# Side-chain edits to a nanobody directed at a VirD4 component

The target was a VirD4 component of the type IV secretory pathway from Bacillota, possibly a single domain of the protein.

Target sequence: MKYNPLAYIRSEKDILKLVNALILNTKGEGEKSSKDFWVKAERLYYCALIGYIWYEAPEEERNFITLLDLINASEAREDDEEYQSPVDILFQQLEEKDPDHFAVKQYRKFKMAAGVICSK

Starting nanobody (VHH) sequence: QVQLVETGGGLVQAGGSLRLSCAASGRTFSLYSMAWFRQAPGTEREFVALISRSGSTKYADSVKGRFVISRDNDKNMAYLQMNSLKSEDTAIYYCGASTIRYILLALFEEVYSYWGQGTQVTVSS

The predicted pose of the binder on its target:
């Protein structure tokens, strides 16, 4: 059996637990006292992407490969503030269908937080 | 890296058919999702059809039922069979390749790292 932590998600709380584990792995054990809104923005981002996959992807695409694809497709263009990544467009389409969707709410909060960071 | 070359374009009467071919060279073709996009003068490049590395397909609504995408991994070829052609299908058709596995992302031109030079399709009435 391949490693697929998304297969163990049963609720939105499980998404939060998985995201916290992912953040620990990327920051190492020495950064347990996280920075305030940089870590919050990163948490929102991963919650949005994993929530999107868990709710919207077909069963065979509910895995980390899909997560990596979304991360790679979500790069902003620093020289074009009006650029919308493929991921931005996917989330806009989901929002039109379901504005109260868990992943949409996380992504909206992420974009608000990221806009504050970029405006500095 | 992979190089892509499109062939099969030309002038065709409305209602007619064409088959576009996309020949890939370089790396193993089977690792790529393949797509056709098209661009008419004064417009953005628009999605036409895709076929994933596993053979799953998606089509733009404007071509569903008329166009069929396929691939032949032994020959490193992707094909677009275009039937019941309309004047609105007139465009330069581009073949693209991507390692993206998630099929909904393969709808976006931004995920395609390799492109051919394009082949002109002109549909006369």
């Amino acid at each position: 059996m391949k490693y697929n932590p998304l297969a163990y998600i049963r609720s939105e709380k499980d998404i939060l637990k998985l995201v916290n584990a992912l953040i620990l792995n990327t920051k190492g054990e020495g950064e347990k006292s996280s920075k305030d809104f940089w870590v919050k923005a990163e948490r929102l981002y991963y919650c949005a992407l994993i929530g999107y996959i868990w709710y919207e992807a077909p069963e065979e695409e509910r895995n980390f490969i899909t997560l990596l694809d979304l991360i790679n497709a979500s790069e902003a263009r620093e020289d074009d503030e009006e650029y919308q990544s493929p991921v931005d467009i996917l989330f806009q389409q989901l929002e039109e269908k379901d504005p109260d969707h868990f992943a949409v709410k996380q992504y909206r909060k992420f974009k608000m937080a990221a806009g504050v960071i970029c405006s500095k | 890296q992979v190089q892509l070359v499109e062939t099969g374009g030309g002038l065709v009467q409305a209602g007619g058919s064409l088959r576009l071919s996309c020949a890939a060279s370089g790396r193993t073709f089977s690792l790529y999702s393949m797509a056709w996009f098209r661009q008419a003068p004064g417009t953005e490049r628009e999605f036409v059809a895709l076929i994933s590395r596993s053979g799953s397909t998606k089509y733009a609504d404007s071509v569903k039922g008329r166009f069929v995408i396929s691939r032949d991994n032994d020959k490193n070829m992707a094909y677009l069979q275009m039937n019941s052609l309309k004047s609105e299908d007139t465009a330069i058709y581009y073949c693209g390749a991507s390692t993206i596995r998630y099929i909904l992302l393969a709808l976006f031109e931004e995920v395609y790292s390799y492109w051919g030079q394009g082949t002109q399709v002109t549909v006369s009435s």

The site was mostly helical, spanning target residues from Tyr52 to Ala73, including the acidic Glu61 and Asp69, and a hydrophobic patch of Pro86, Ile89 and Leu90. The nanobody engaged it through CDR3, where every edit lay. Residues were numbered sequentially along each chain, without an antibody scheme. All structures and outcomes were computed, and none was measured experimentally.

## Contacts around target Asp69 and Pro86

The first variant had histidine in place of Phe108, whose ring rested on target Pro86, Ile89 and Leu90. Binding was predicted to fall sharply from that of the starting design. No reliable pose emerged, but the more polar histidine probably suited this hydrophobic patch poorly.

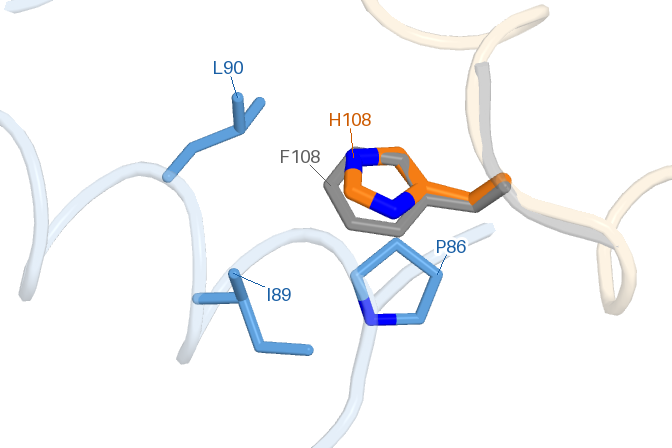
Histidine (orange) in place of binder Phe108 (gray), overlaid on the earlier pose, with target Pro86, Ile89 and Leu90 (blue). Dashes in these pictures mark polar contacts in a single prediction; the description keeps to bonds found in a majority of the models.

The next variant combined tyrosine in place of Ile100, which touched target Asp69, with phenylalanine in place of Leu105, which lay against target Asp69, Leu70, Ala73 and Leu90. The computed verdict was strongly detrimental. The binder could not be placed with confidence. Either aromatic ring may have crowded the interface, but their effects were not separated.

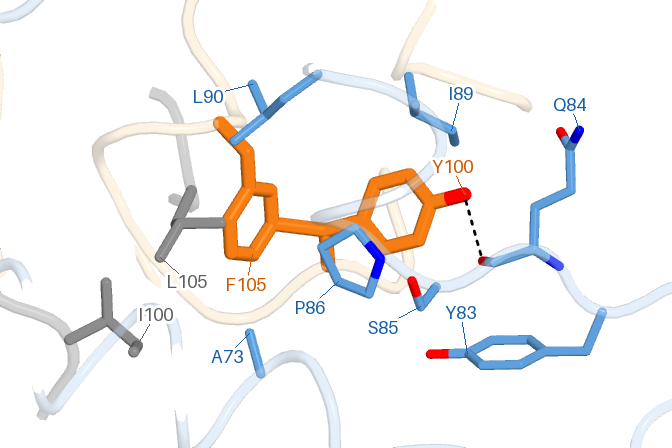
Phenylalanine in place of binder Leu105 and tyrosine in place of Ile100, with target Ala73, Tyr83, Pro86, Ile89 and Leu90.

Proline in place of Ile100, beside target Asp69, was paired with glycine in place of Glu110, which grazed target Tyr83 and Pro86. In the modelled complex, this was a strongly affinity-reducing change, and the starting design remained the running best. The pose was uncertain. Proline restricts a backbone and glycine loosens it, so either might have disturbed the loop.

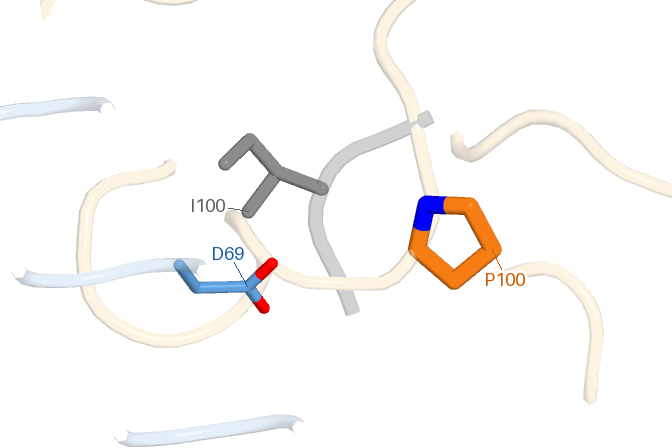
Proline in place of binder Ile100, overlaid on the earlier pose, with target Asp69.

## The surface between target Tyr52 and Pro86

Another variant carried arginine in place of Leu104, which only brushed target Tyr52 and Leu90. Taken on its own, the edit appeared to favor predicted binding greatly, and this variant became the running best. Arg104 formed a hydrogen bond to target Tyr52 and leaned on target Leu90, while binder Tyr102 lost its contact with that tyrosine. Arginine probably suited the spot because its long aliphatic stem could cover the leucine while its polar tip reached the tyrosine.

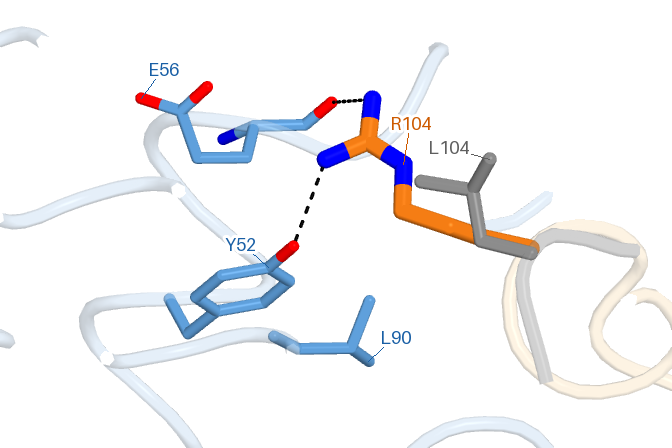
Arginine in place of binder Leu104, with target Tyr52, Glu56 and Leu90.

With Arg104 carried forward, lysine in place of Ile100, next to target Asp69, was combined with glycine in place of Tyr102. The tyrosine had contacted target Ala57, Glu61, Thr66, Asp69 and Leu70 and made a backbone hydrogen bond to Asp69. Adding these edits was expected to make binding much weaker. No dependable structure resulted. Removing so broad a contact was a plausible cause, although the lysine could have contributed.

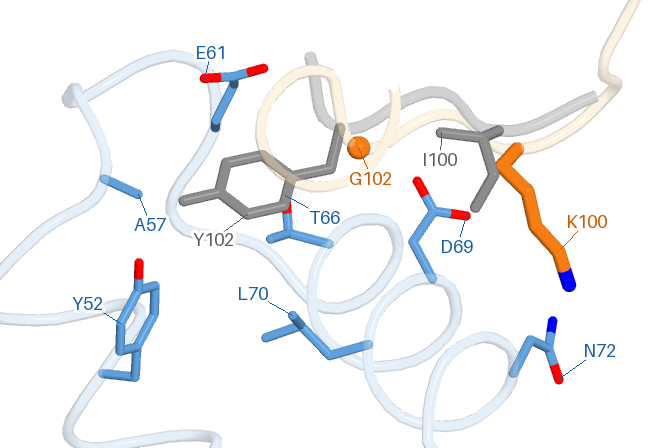
Glycine in place of binder Tyr102 and lysine in place of Ile100, overlaid on the earlier pose, with target Tyr52, Ala57, Glu61, Thr66, Asp69 and Leu70.

Proline in place of Tyr102, at those same contacts, came with leucine in place of Glu110, which now rested on target Pro86. The model expected binding to drop steeply. It found no convincing pose. Proline lacks both the aromatic ring and a backbone amide hydrogen, which may have undone the interaction with target Asp69, but the leucine's share was unknown.

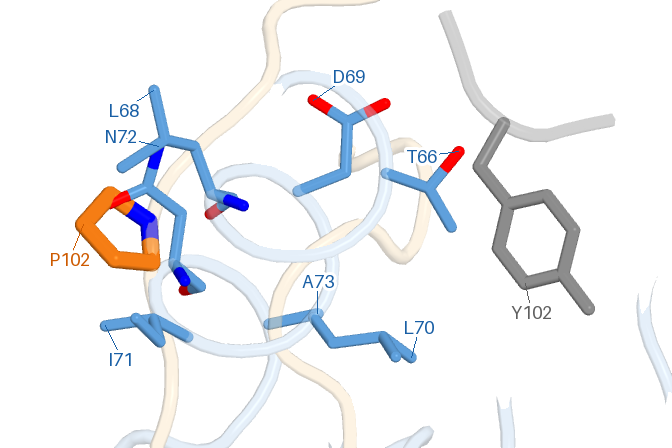
Proline in place of binder Tyr102, overlaid on the earlier pose, with target Thr66, Asp69, Leu70 and Ala73.

Glycine in place of Glu110, the neighbor of target Pro86, was then tested alone. The predicted effect was detrimental. Gly110 made no persistent target contact, although binder Tyr102 regained its contact with target Tyr52. In this design, which still held Phe108, the glutamate's packing against the proline may have been useful.

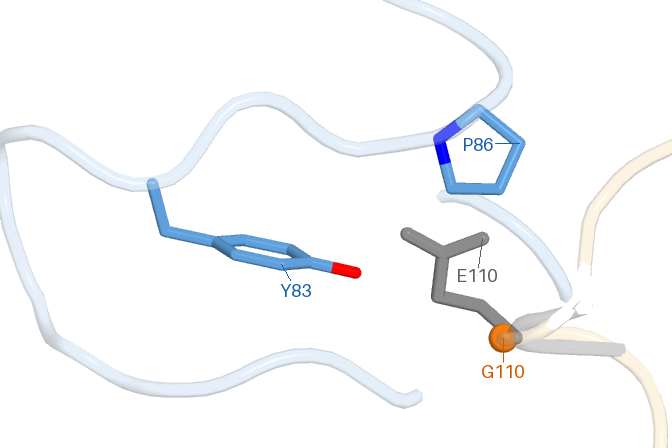
Glycine in place of binder Glu110, with target Tyr83 and Pro86.

Glutamate in place of Tyr102 altered the residue lying among target Ala57, Glu61, Thr66, Asp69 and Leu70. For the complex, the computed result was a large loss of affinity. No binding mode could be assigned confidently. The edit probably both sacrificed the ring's packing and brought a negative charge close to the two acidic target residues.

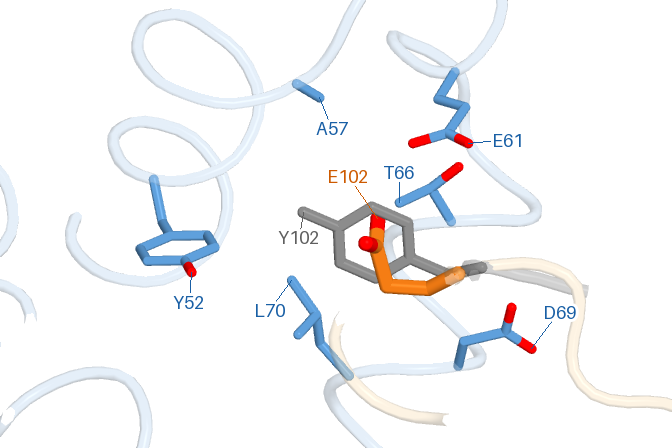
Glutamate in place of binder Tyr102, with target Tyr52, Ala57, Glu61, Thr66, Asp69 and Leu70.

## The hydrophobic face around target Leu90

Tryptophan in place of Leu105 changed the side chain seated against target Asp69, Leu70, Ala73 and Leu90. By itself, the edit appeared to disfavor modelled binding strongly. The pose was unresolved, but the indole was probably too large for the space, a reading consistent with the earlier variant containing Phe105.

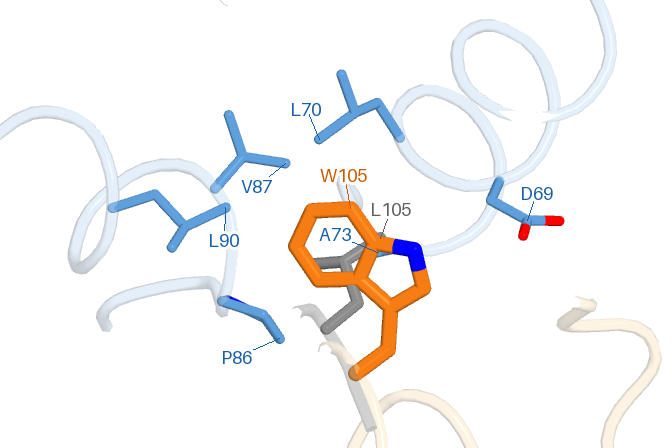
Tryptophan in place of binder Leu105, with target Asp69, Leu70, Ala73, Pro86, Val87 and Leu90.

Tyrosine in place of Phe108 put a hydroxyl on the ring covering target Pro86, Ile89 and Leu90. This addition was predicted to make binding far weaker. Tyr108 still touched the proline and isoleucine but no longer the leucine. The extra length and polarity may have kept the ring from settling onto the patch.

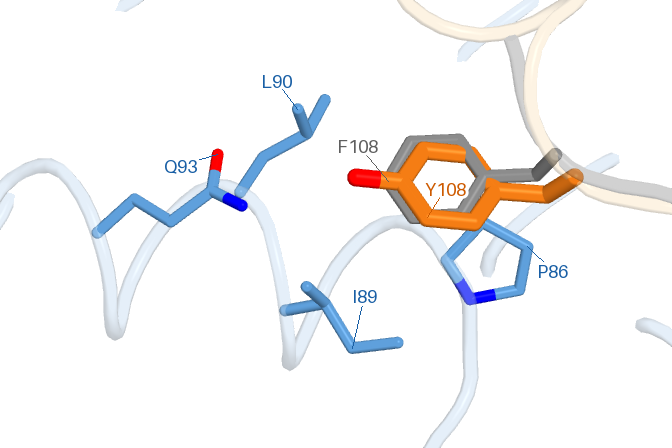
Tyrosine in place of binder Phe108, with target Pro86, Ile89, Leu90 and Gln93.

Leucine in place of Phe108, on the same patch, was combined with aspartate in place of Ser113, which had no lasting target contact. The model expected binding to rise, and both edits joined Arg104 in the running best. Leu108 kept the phenylalanine's contacts, whereas Asp113 only skimmed target Arg77. Elsewhere, binder Arg104 gained a salt bridge to target Glu56, binder Tyr102 again met target Tyr52, and target Pro86 exchanged its contact with binder Glu110 for one with binder Leu105. The smaller nonpolar side chain may have let the loop settle more closely, but neither edit was tested alone.

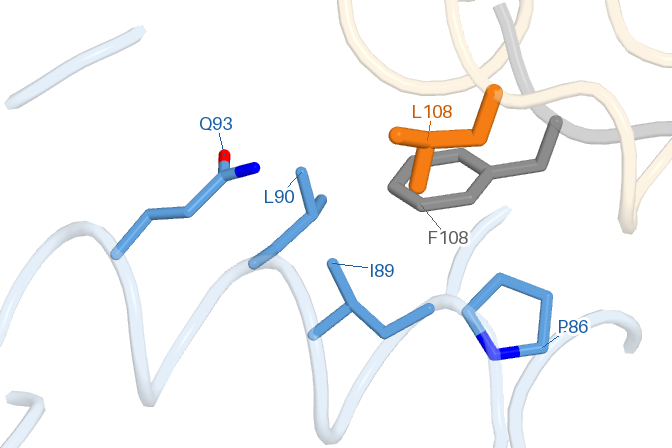
Leucine in place of binder Phe108, with target Pro86, Ile89, Leu90 and Gln93.

## The margins of the site

Serine in place of Ile100 shortened the side chain lying against target Asp69. The computed verdict was strongly detrimental. Ser100 scarcely reached the aspartate, and binder Arg104 came close to the like-charged target Lys97. Isoleucine's bulk may have both supplied packing and helped position the loop.

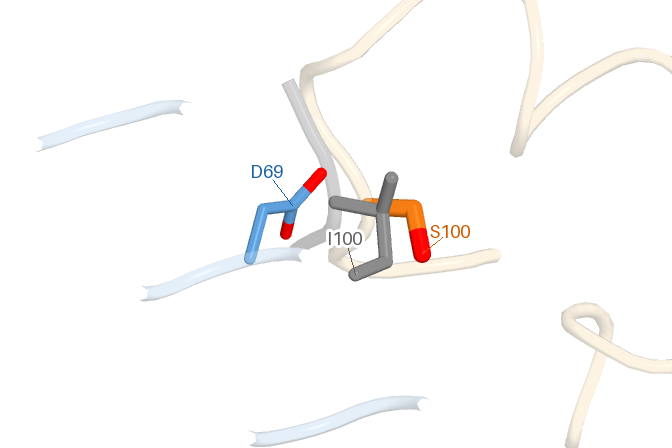
Serine in place of binder Ile100, with target Asp69.

Glycine in place of Glu110 was tested again, in a running best where the glutamate rested on target Ile89. In the modelled complex it was an affinity-enhancing change, and it was carried forward. Gly110 made only glancing contact with target Pro86, so its contacts did not explain the gain. With Leu108 and Asp113 present, the glutamate had already left that proline and may have become dispensable.

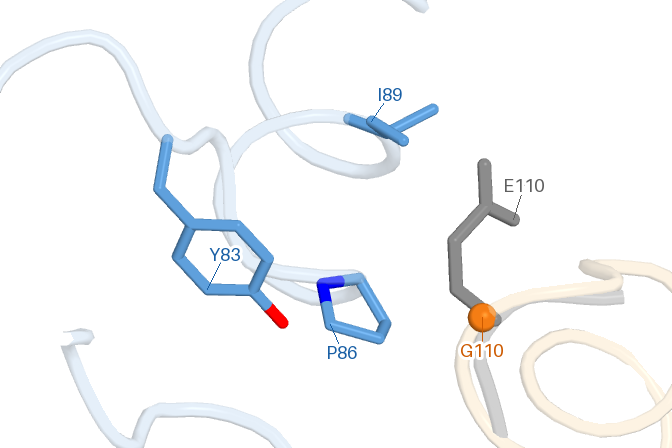
Glycine in place of binder Glu110, with target Tyr83, Pro86 and Ile89.

Leucine in place of Ile103 changed a residue that lay against target Glu61 and made a backbone hydrogen bond to it. Taken alone, the edit appeared about neutral for predicted binding, and the running best was unchanged. Leu103 kept the hydrogen bond but lost the packing, suggesting that the backbone mattered more here than side-chain branching.

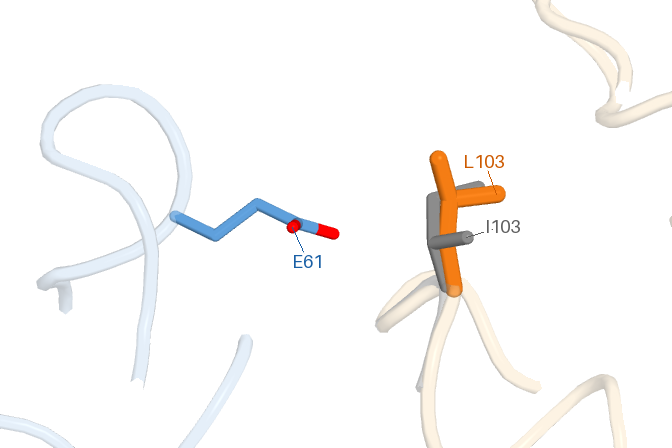
Leucine in place of binder Ile103, with target Glu61.

Isoleucine in place of Gly110 added a side chain where the binder just grazed target Pro86. The edit was expected to make binding much weaker. No trustworthy pose was obtained. A β-branched residue may have crowded the proline or prevented a loop conformation open to glycine.

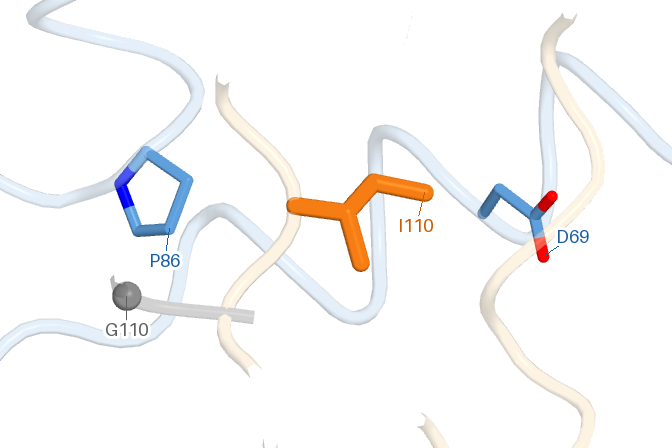
Isoleucine in place of binder Gly110, overlaid on the earlier pose, with target Asp69 and Pro86.

## The interface as a whole

The best design overall carried Arg104, Leu108, Gly110 and Asp113. It was predicted to bind far better than the starting nanobody, and its interface was modelled with confidence.

Final sequence: QVQLVETGGGLVQAGGSLRLSCAASGRTFSLYSMAWFRQAPGTEREFVALISRSGSTKYADSVKGRFVISRDNDKNMAYLQMNSLKSEDTAIYYCGASTIRYIRLALLEGVYDYWGQGTQVTVSS

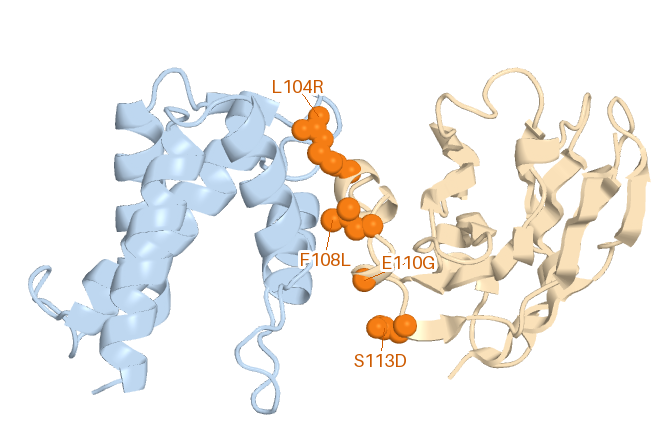
The final complex, with the target in pale blue, the binder in pale orange and the side chains that differ from the start as orange spheres.

The predictions favored a CDR3 that met the target's acidic residues with backbone hydrogen bonds, from binder Arg101 and Tyr102 to target Asp69 and from binder Ile103 to target Glu61. They favored isoleucine at binder position 100 and a broadly packed tyrosine at 102, and accepted either isoleucine or leucine at 103. At 104 they preferred arginine, which could reach target Tyr52, Glu56 and Leu90 together. The hydrophobic face was best served by moderately sized nonpolar side chains, with leucines at 105 and 108 and binder Val111 against target Pro86, although Leu108 was assessed only alongside Asp113.

The predictions disfavored serine at binder position 100, an acid at 102, a bulky aromatic at 105, polar rings at 108 and isoleucine at 110, as well as every paired edit that removed Ile100 or Tyr102. Glycine at 110 was favored only once Leu108 and Asp113 were present, so the preferred residue there depended on the rest of the loop.